The target is the NPCBM/NEW2 domain-containing protein from Peterkaempfera.

Target sequence: MDHWLDELSYGGLGAGDVPTVRGSESGWFWQHRGLSVGGTRYARGVTVRAPSTVTIDLNRACSSFDAMAGLDDMARRHGRVVFSVLGGDGRTLWSSEPVDGGDAAVPVHVSLAGQQTIRLVVQPAHDRWHAADVADWADARLGCEG

Starting minibinder: MYRYINEDGVIIEIWFDEDGRVKARVLGLNLIEPEPIVDIDDDGEVIVNVLYLDKNGRRQIRVFIIPFSEMERID

The predicted pose of the binder on its target:
């Protein structure tokens, strides 16, 4: 059973950063529904500003995490980040190469067997600009046993 | 101080503090963070990032990318 990241509750004690949820039309008529990465639209997901850590408590109920990771097209060609997924002990379960604004989204598939907590991490990959490091975990969901 | 008004009427103002660091103010959005994140790149584009509440009360990120040459100097 999929649990979509845009449907989770965030902001609890020790939970890390709170992502923005994209999926409903904003009050600004120029904004698009959903997310856009590398020119491809995704209907759902969450958006963060690097540096970011989003903490998710699995209670060992989930076996997989899947997403399409990339910089949001709102920042155009600007920005450069690295995406990673850390386990509860801080070990890296998955990491991307550096991703530039305008790049196609990177497919993410991570086995979570045995993990109580994961962290979704986005770090700037340059030392100049941070205002453009707006990153999406598009189509992000956890595969959990019902 | 420099000002830009976008097509939706959002006002973006920037200035330089006593140390030469760029600062920004954004009017017309309900900002969650009082200070926007602002940079100016080597090509002269001003990049302003805000976290705000939209009309539905949801947290949203907006990036404004403005060529510095399009900003109007004001006192």
């Amino acid at each position: 059973m999929d649990h979509w990241l845009d449907e989770l509750s965030y902001g609890g004690l020790g939970a890390g950063d709170v992502p923005t949820v994209r999926g409903s039309e904003s009050g600004w008529f120029w904004q698009h529904r959903g997310l856009s990465v590398g020119g491809t639209r995704y209907a759902r997901g969450v958006t963060v500003r690097a540096p970011s850590t989003v903490t998710i408590d699995l209670n060992r109920a989930c076996s997989s995490f899947d997403a399409m990771a990339g910089l949001d097209d709102m920042a155009r060609r600007h920005g450069r980040v690295v995406f990673s997924v850390l386990g509860g002990d801080g070990r890296t379960l998955w990491s991307s190469e550096p991703v530039d604004g305008g790049d196609a989204a990177v497919p993410v598939h991570v086995s979570l067997a045995g993990q109580q907590t994961i962290r979704l991490v986005v770090q700037p990959a340059h030392d100049r600009w941070h205002a453009a490091d707006v990153a999406d975990w598009a189509d992000a969901r956890l595969g959990c046993e019902g | 101080m420099y000002r830009y008004i976008n097509e939706d009427g959002v006002i973006i103002e920037i200035w330089f503090d006593e140390d030469g660091r760029v600062k920004a103010r954004v009017l017309g959005l309900n900002l969650i963070e009082p200070e926007p994140i602002v940079d100016i790149d080597d090509d002269g584009e001003v990049i302003v990032n805000v976290l705000y509440l939209d009309k539905n009360g949801r947290r949203q990120i907006r990036v404004f990318i403005i060529p510095f040459s399009e900003m109007e100097r004001i006192d």

All structures and binding outcomes here are computed predictions, not measurements.

## Mutant 1

True or false: compared with the starting design, our first incumbent, I to L at position 37 plus V to K at position 63 changes predicted binding very little.

Prediction: False; binding deteriorates sharply. Binder strand residues I37 and V63 rest against target A131 and M74, respectively, and the mutant has no reliable pose. A charge beside nonpolar methionine may be costly, but neither substitution is tested alone.

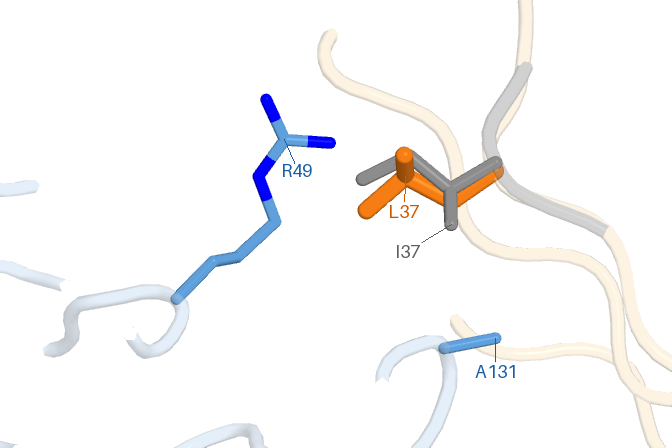
I to L at position 37, overlaid on the earlier pose, with the old side chain gray, the new orange, and target R49 and A131 blue. In every panel, a dashed line is a polar contact in that particular model; the description keeps to bonds found in a majority of the models.

## Mutant 2

Can the mutant with L to Q at position 29 and N to Y at position 49 be expected to out-bind the incumbent?

Prediction: No, it falls short. Binder loop residue L29 touches target W28, while N49, on strand 5, hydrogen-bonds to target R49 and the A131 backbone. The mutant's placement is uncertain; glutamine may be too polar, or tyrosine too bulky.

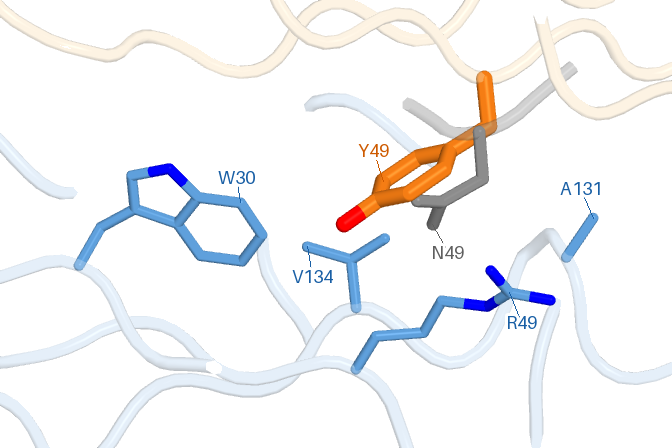
N to Y at position 49, with target W30, R49, A131 and V134.

## Mutant 3

In your view, does N to E at position 49 with I to D at position 61 make the modelled binder stick better?

Prediction: No, it makes binding far worse. Binder I61, on strand 6, nestles among target T20, T47, V48, R49 and V134. No dependable pose emerges, but burying two acids plausibly costs more than the target's R49 can repay.

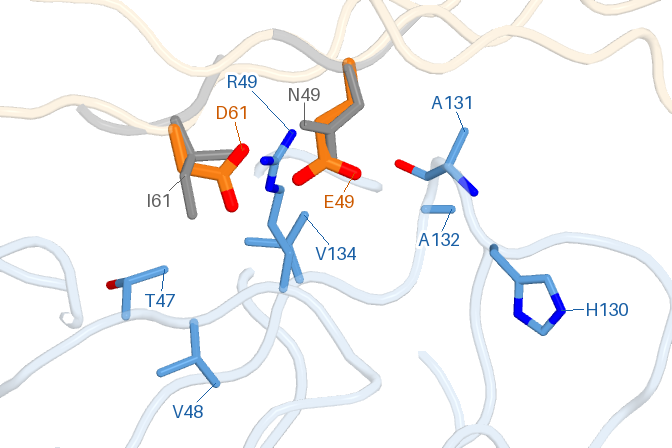
N to E at position 49 and I to D at position 61, overlaid on the earlier pose near target T47, R49 and V134.

## Mutant 4

True or false: V to I at position 10 plus D to Q at position 43 hardly alters predicted binding.

Prediction: False; binding deteriorates greatly. Binder V10, on strand 2, contacts target W28, and loop residue D43 forms a salt bridge with target R77. Glutamine cannot keep that charge pairing, though without a trustworthy pose the cause stays open.

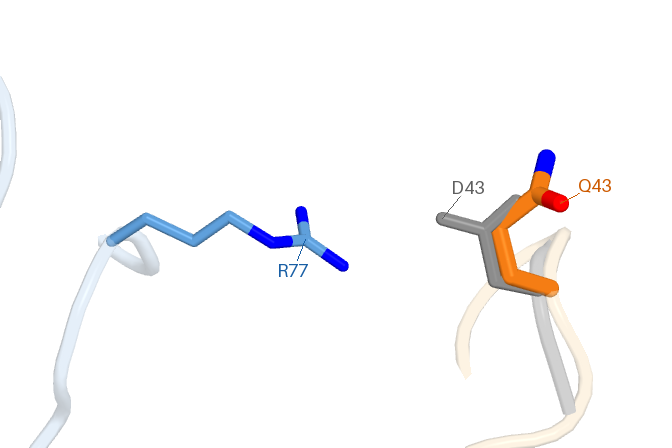
D to Q at position 43, overlaid on the earlier pose near target R77.

## Mutant 5

Can N to M at position 49 with V to F at position 63 beat the incumbent's predicted binding?

Prediction: No, it falls short. The new contacts are uncertain. Methionine cannot reproduce binder N49's hydrogen bonds, and phenylalanine may crowd target M74.

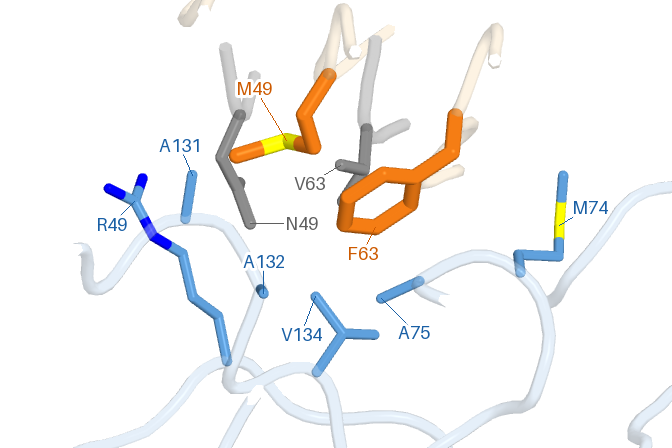
N to M at position 49 and V to F at position 63, with target R49, M74 and A131.

## Mutant 6

Would you expect D to E at position 39 with D to Y at position 41 to make the binder stick better?

Prediction: No, it makes binding worse. Both binder aspartates lie on strand 4 against target W129, and D39 hydrogen-bonds to the target backbone at H130 and A131. Larger side chains may disturb this fit, but the mutant cannot be placed reliably.

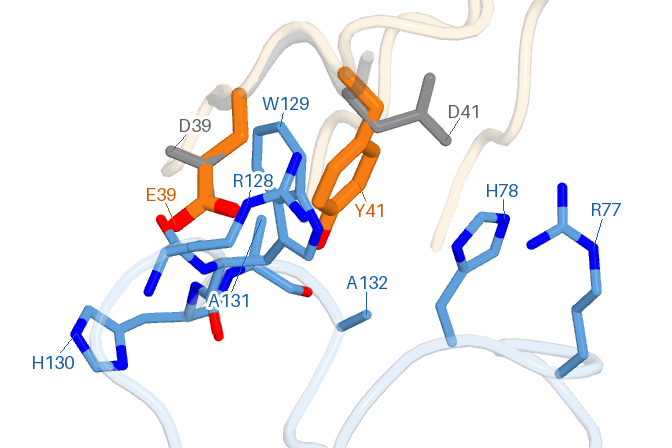
D to E at position 39 and D to Y at position 41, overlaid on the earlier pose near target W129, H130 and A131.

## Mutant 7

True or false: D to W at position 39 changes predicted binding very little.

Prediction: False; binding deteriorates. No clear pose results. Tryptophan is bulky and cannot accept hydrogen bonds from the target backbone as aspartate can, which may explain the loss.

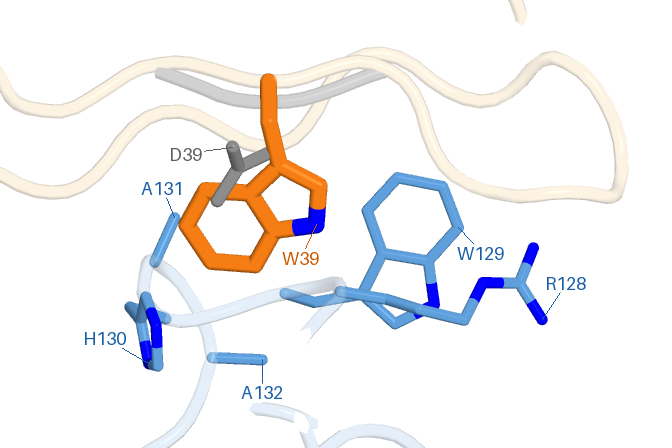
D to W at position 39, overlaid on the earlier pose near target W129, H130 and A131.

## Mutant 8

Can E to I at position 7 with R to I at position 58 surpass the incumbent's computed binding?

Prediction: No, it falls short. Binder E7, on strand 1, only grazes target W30, and R58, on strand 6, has no lasting contact. The mutant's pose is unresolved, and these contacts do not explain the decline.

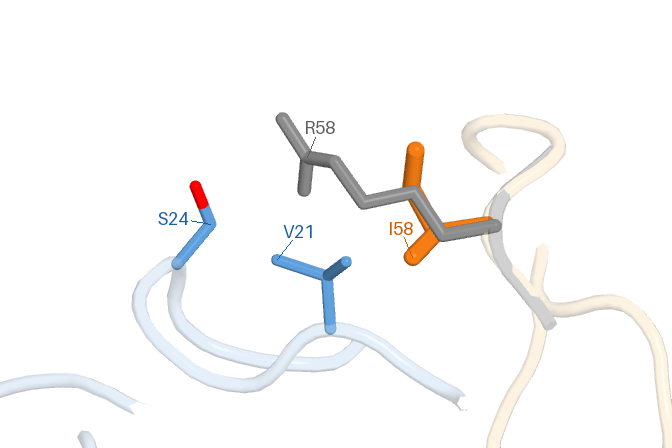
R to I at position 58, overlaid on the earlier pose near target V21 and S24.

## Mutant 9

What do you think: does R to Q at position 62 make the modelled binder stick better?

Prediction: Yes, it improves binding greatly. This strand 6 residue lies against target W30 before and after. Elsewhere, binder D8 gains a hydrogen bond to the target's F29 backbone, L29 reaches target W30 and V63 reaches target V134, while R59 loses its bond to the target's V18 backbone. Shedding a long, positive side chain may let the surfaces settle together. This mutant becomes the incumbent.

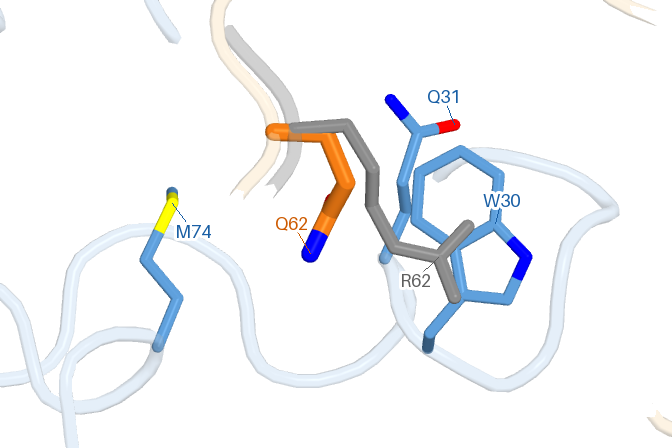
R to Q at position 62, with target W30, Q31 and M74.

## Mutant 10

True or false: D to E at position 39 plus V to A at position 50 leaves predicted binding much the same.

Prediction: True. Binder E39 still touches target W129 and A131 but loses the backbone hydrogen bonds, so these seem dispensable in this design. On strand 5, A50 gives up only a glancing contact with target R49. The incumbent stays.

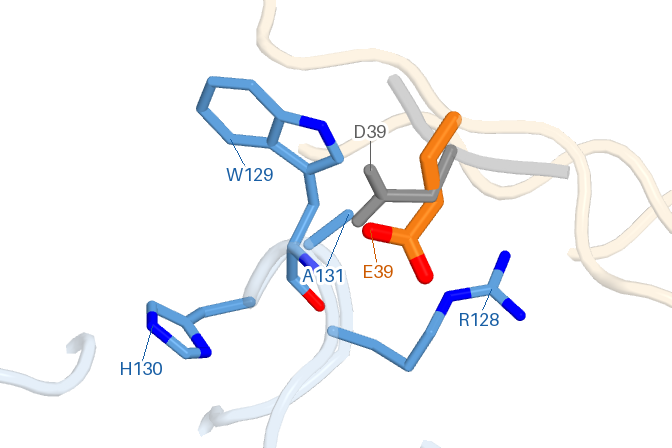
D to E at position 39, with target W129, H130 and A131.

## Mutant 11

Can the mutant with K to E at position 55 be expected to out-bind the incumbent?

Prediction: No, it ties. Binder loop residue K55 brushes target W28, whereas E55 contacts target S26 and hydrogen-bonds to the G27 backbone. Binder D8 loses its bond to target F29, perhaps offsetting that gain. K55 is kept.

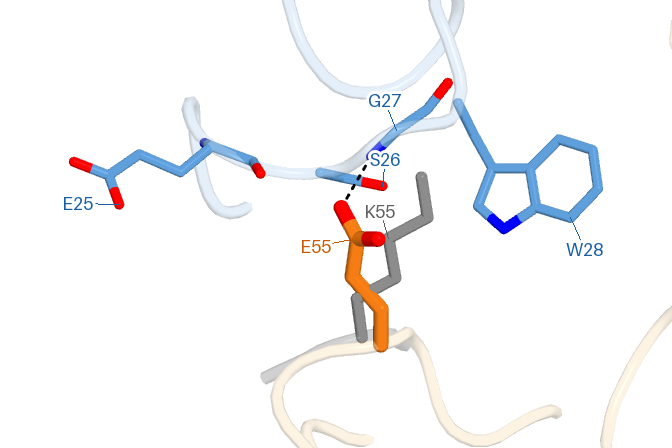
K to E at position 55, with target S26, G27 and W28.

## Mutant 12

In your view, does L to K at position 51 with Q to E at position 62 strengthen predicted binding?

Prediction: Yes, it improves binding. Binder E62 stays against target W30 and adds hydrogen bonds to the side chain and backbone of target H32. On strand 5, L51 only skimmed target T20 and R49; K51 presses against that arginine despite their like charges. The H32 bonds plausibly drive the gain, though neither substitution is isolated. Both carry forward.

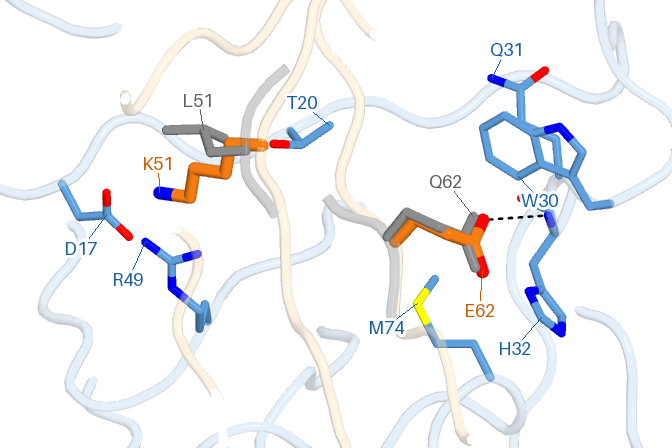
L to K at position 51 and Q to E at position 62, with target W30, H32 and R49.

## Mutant 13

True or false: K to V at position 55 plus I to Q at position 61 barely shifts predicted binding.

Prediction: False; binding deteriorates. In this incumbent, K55 engages target G27 and W28, contacts that valine loses. Binder Q61 hydrogen-bonds to target T20 but gives up T47, R49 and V134, suggesting that one polar bond poorly replaces broad packing. Either substitution could contribute.

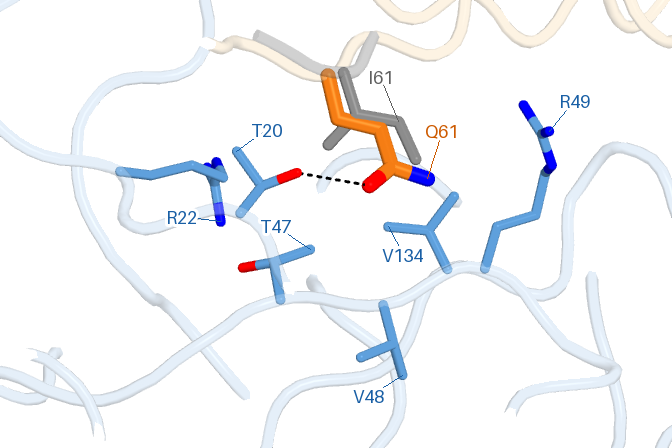
I to Q at position 61, with target T20, T47, R49 and V134.

## Mutant 14

Can K to F at position 55 with E to K at position 62 beat the incumbent's predicted binding?

Prediction: No, it falls short. Binder F55 has no lasting contact, and K62 loses target W30 and H32, merely grazing M74. Binder D8 also leaves target W28 and W30. Together with the earlier arginine, this suggests positive charge suits position 62 poorly, although F55 may share the blame.

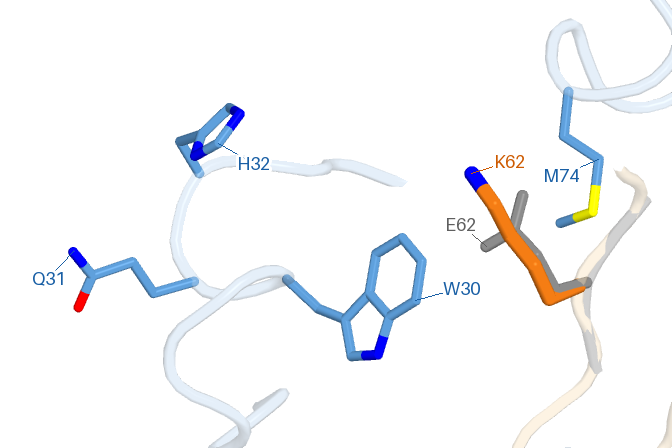
E to K at position 62, with target W30, H32 and M74.

## Mutant 15

Would you expect E to D at position 45 with E to A at position 62 to make the binder stick better?

Prediction: No, it makes binding far worse. Binder D45, on strand 5, retains the hydrogen bond to target H78 and adds a salt bridge to target R77. A62 loses target W30 and H32, and binder D8 and V10 also lose W30, making alanine the likelier cause.

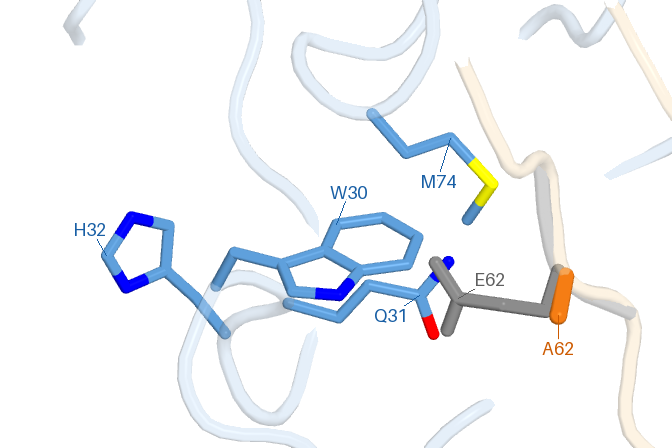
E to A at position 62, with target W30, Q31 and H32.

## Mutant 16

True or false: D to G at position 8 plus I to R at position 37 changes predicted binding very little.

Prediction: True. Binder G8 gives up packing against target W28 and W30 and a hydrogen bond to W30. Like isoleucine, R37 contacts target R49 and A131; it adds a bond to the target's A50 backbone but brings positive charge near R49. Gains and losses may cancel, and the incumbent stays.

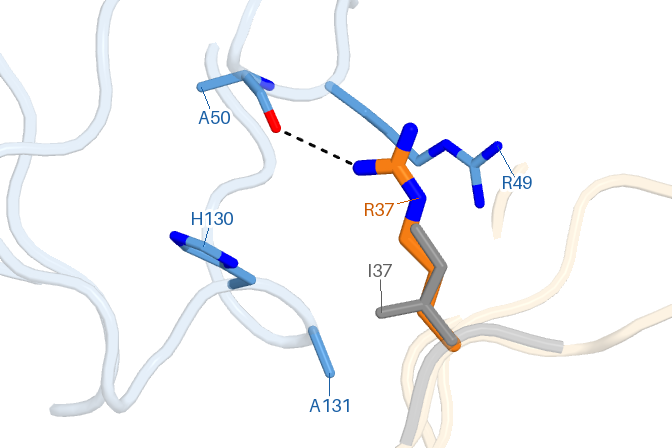
I to R at position 37, with target R49, A50 and A131.

## Mutant 17

Can the mutant with N to V at position 6 and F to L at position 68 be expected to out-bind the incumbent?

Prediction: Yes, it can. On binder strand 1, N6 hardly reaches target W30, whereas V6 rests against it, although binder D8 loses its hold there. Loop position 68 has no persistent target contact either way. Nonpolar packing against the tryptophan is the likelier explanation, but the substitutions come together, and both carry forward.

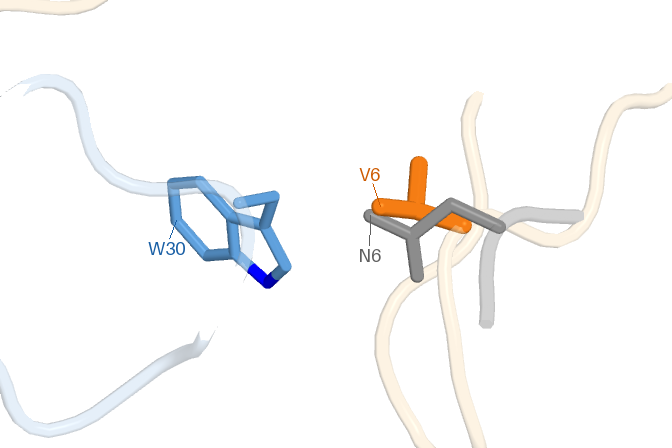
N to V at position 6, with target W30.

## Mutant 18

What do you think: does V to I at position 38 with I to G at position 61 strengthen predicted binding?

Prediction: No, it makes binding far worse. Binder position 38, on strand 4, only brushes target A131 with either residue. G61 loses isoleucine's packing against target T20, R22, T47, R49 and V134, probably leaving a costly gap. Binder D42 also loses its salt bridge to target R128.

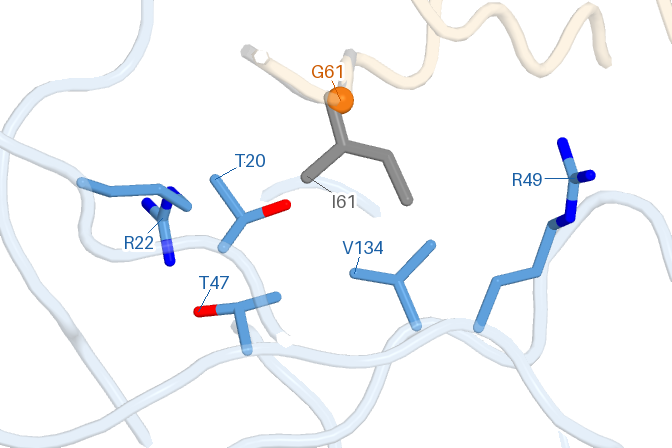
I to G at position 61, with target T20, R22, T47, R49 and V134.

## Mutant 19

True or false: E to Y at position 33 plus Q to S at position 60 hardly alters predicted binding.

Prediction: True. Binder loop position 33 trades a salt bridge with target R49 for a hydrogen bond to target D17. Binder K51 gains polar contacts with target D17, V18 and T20, perhaps compensating. Position 60, on strand 6, remains peripheral. The incumbent stays.

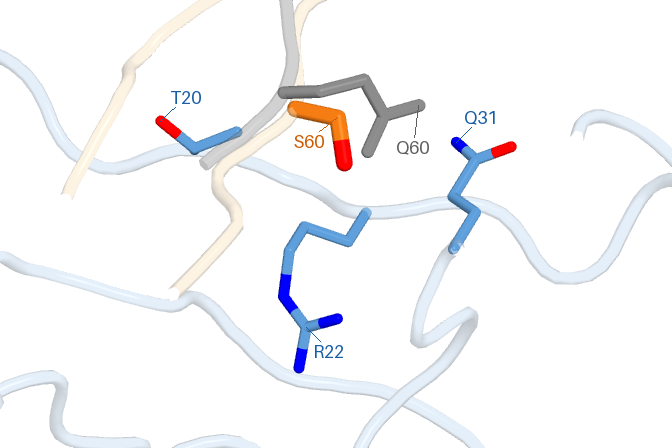
Q to S at position 60, with target T20, R22 and Q31.

## What the target wants

The overall best is mutant 17, predicted to bind far better than the start. It carries N to V at position 6, L to K at position 51, R to E at position 62 (by way of Q) and F to L at position 68.

Final sequence: MYRYIVEDGVIIEIWFDEDGRVKARVLGLNLIEPEPIVDIDDDGEVIVNVKYLDKNGRRQIEVFIIPLSEMERID

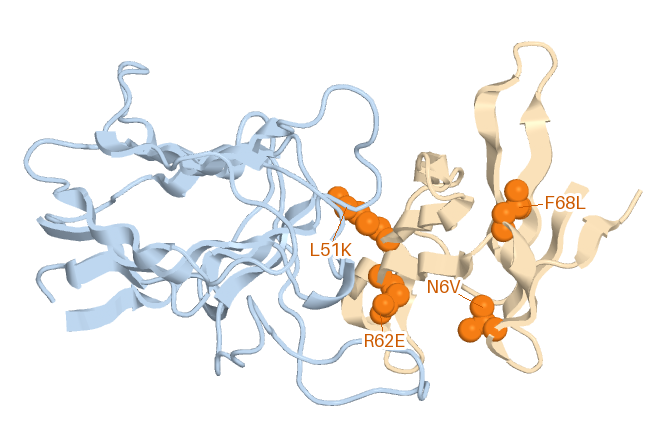
The final complex, with the target pale blue, the binder pale orange and side chains that differ from the start as orange spheres.

The predictions favor an interface built around binder strand 6: a branched, nonpolar I61 against target T20, T47 and V134, a hydrogen-bonding E62 beside target H32, and a compact V63 against target M74. They also appear to favor nonpolar V6 and L29 against target W30, and a small, polar N49 bridging target R49 and A131. Binder position 39, beside target W129, suits aspartate, with glutamate tolerated in one setting.

The predictions argue against positive charge or alanine at position 62, polar residues or glycine at 61, lysine or phenylalanine at 63, larger residues at 49 and tryptophan at 39. Most of this advice is inferred from paired substitutions; only the preferences for glutamine over arginine at 62 and aspartate over tryptophan at 39 rest on single changes.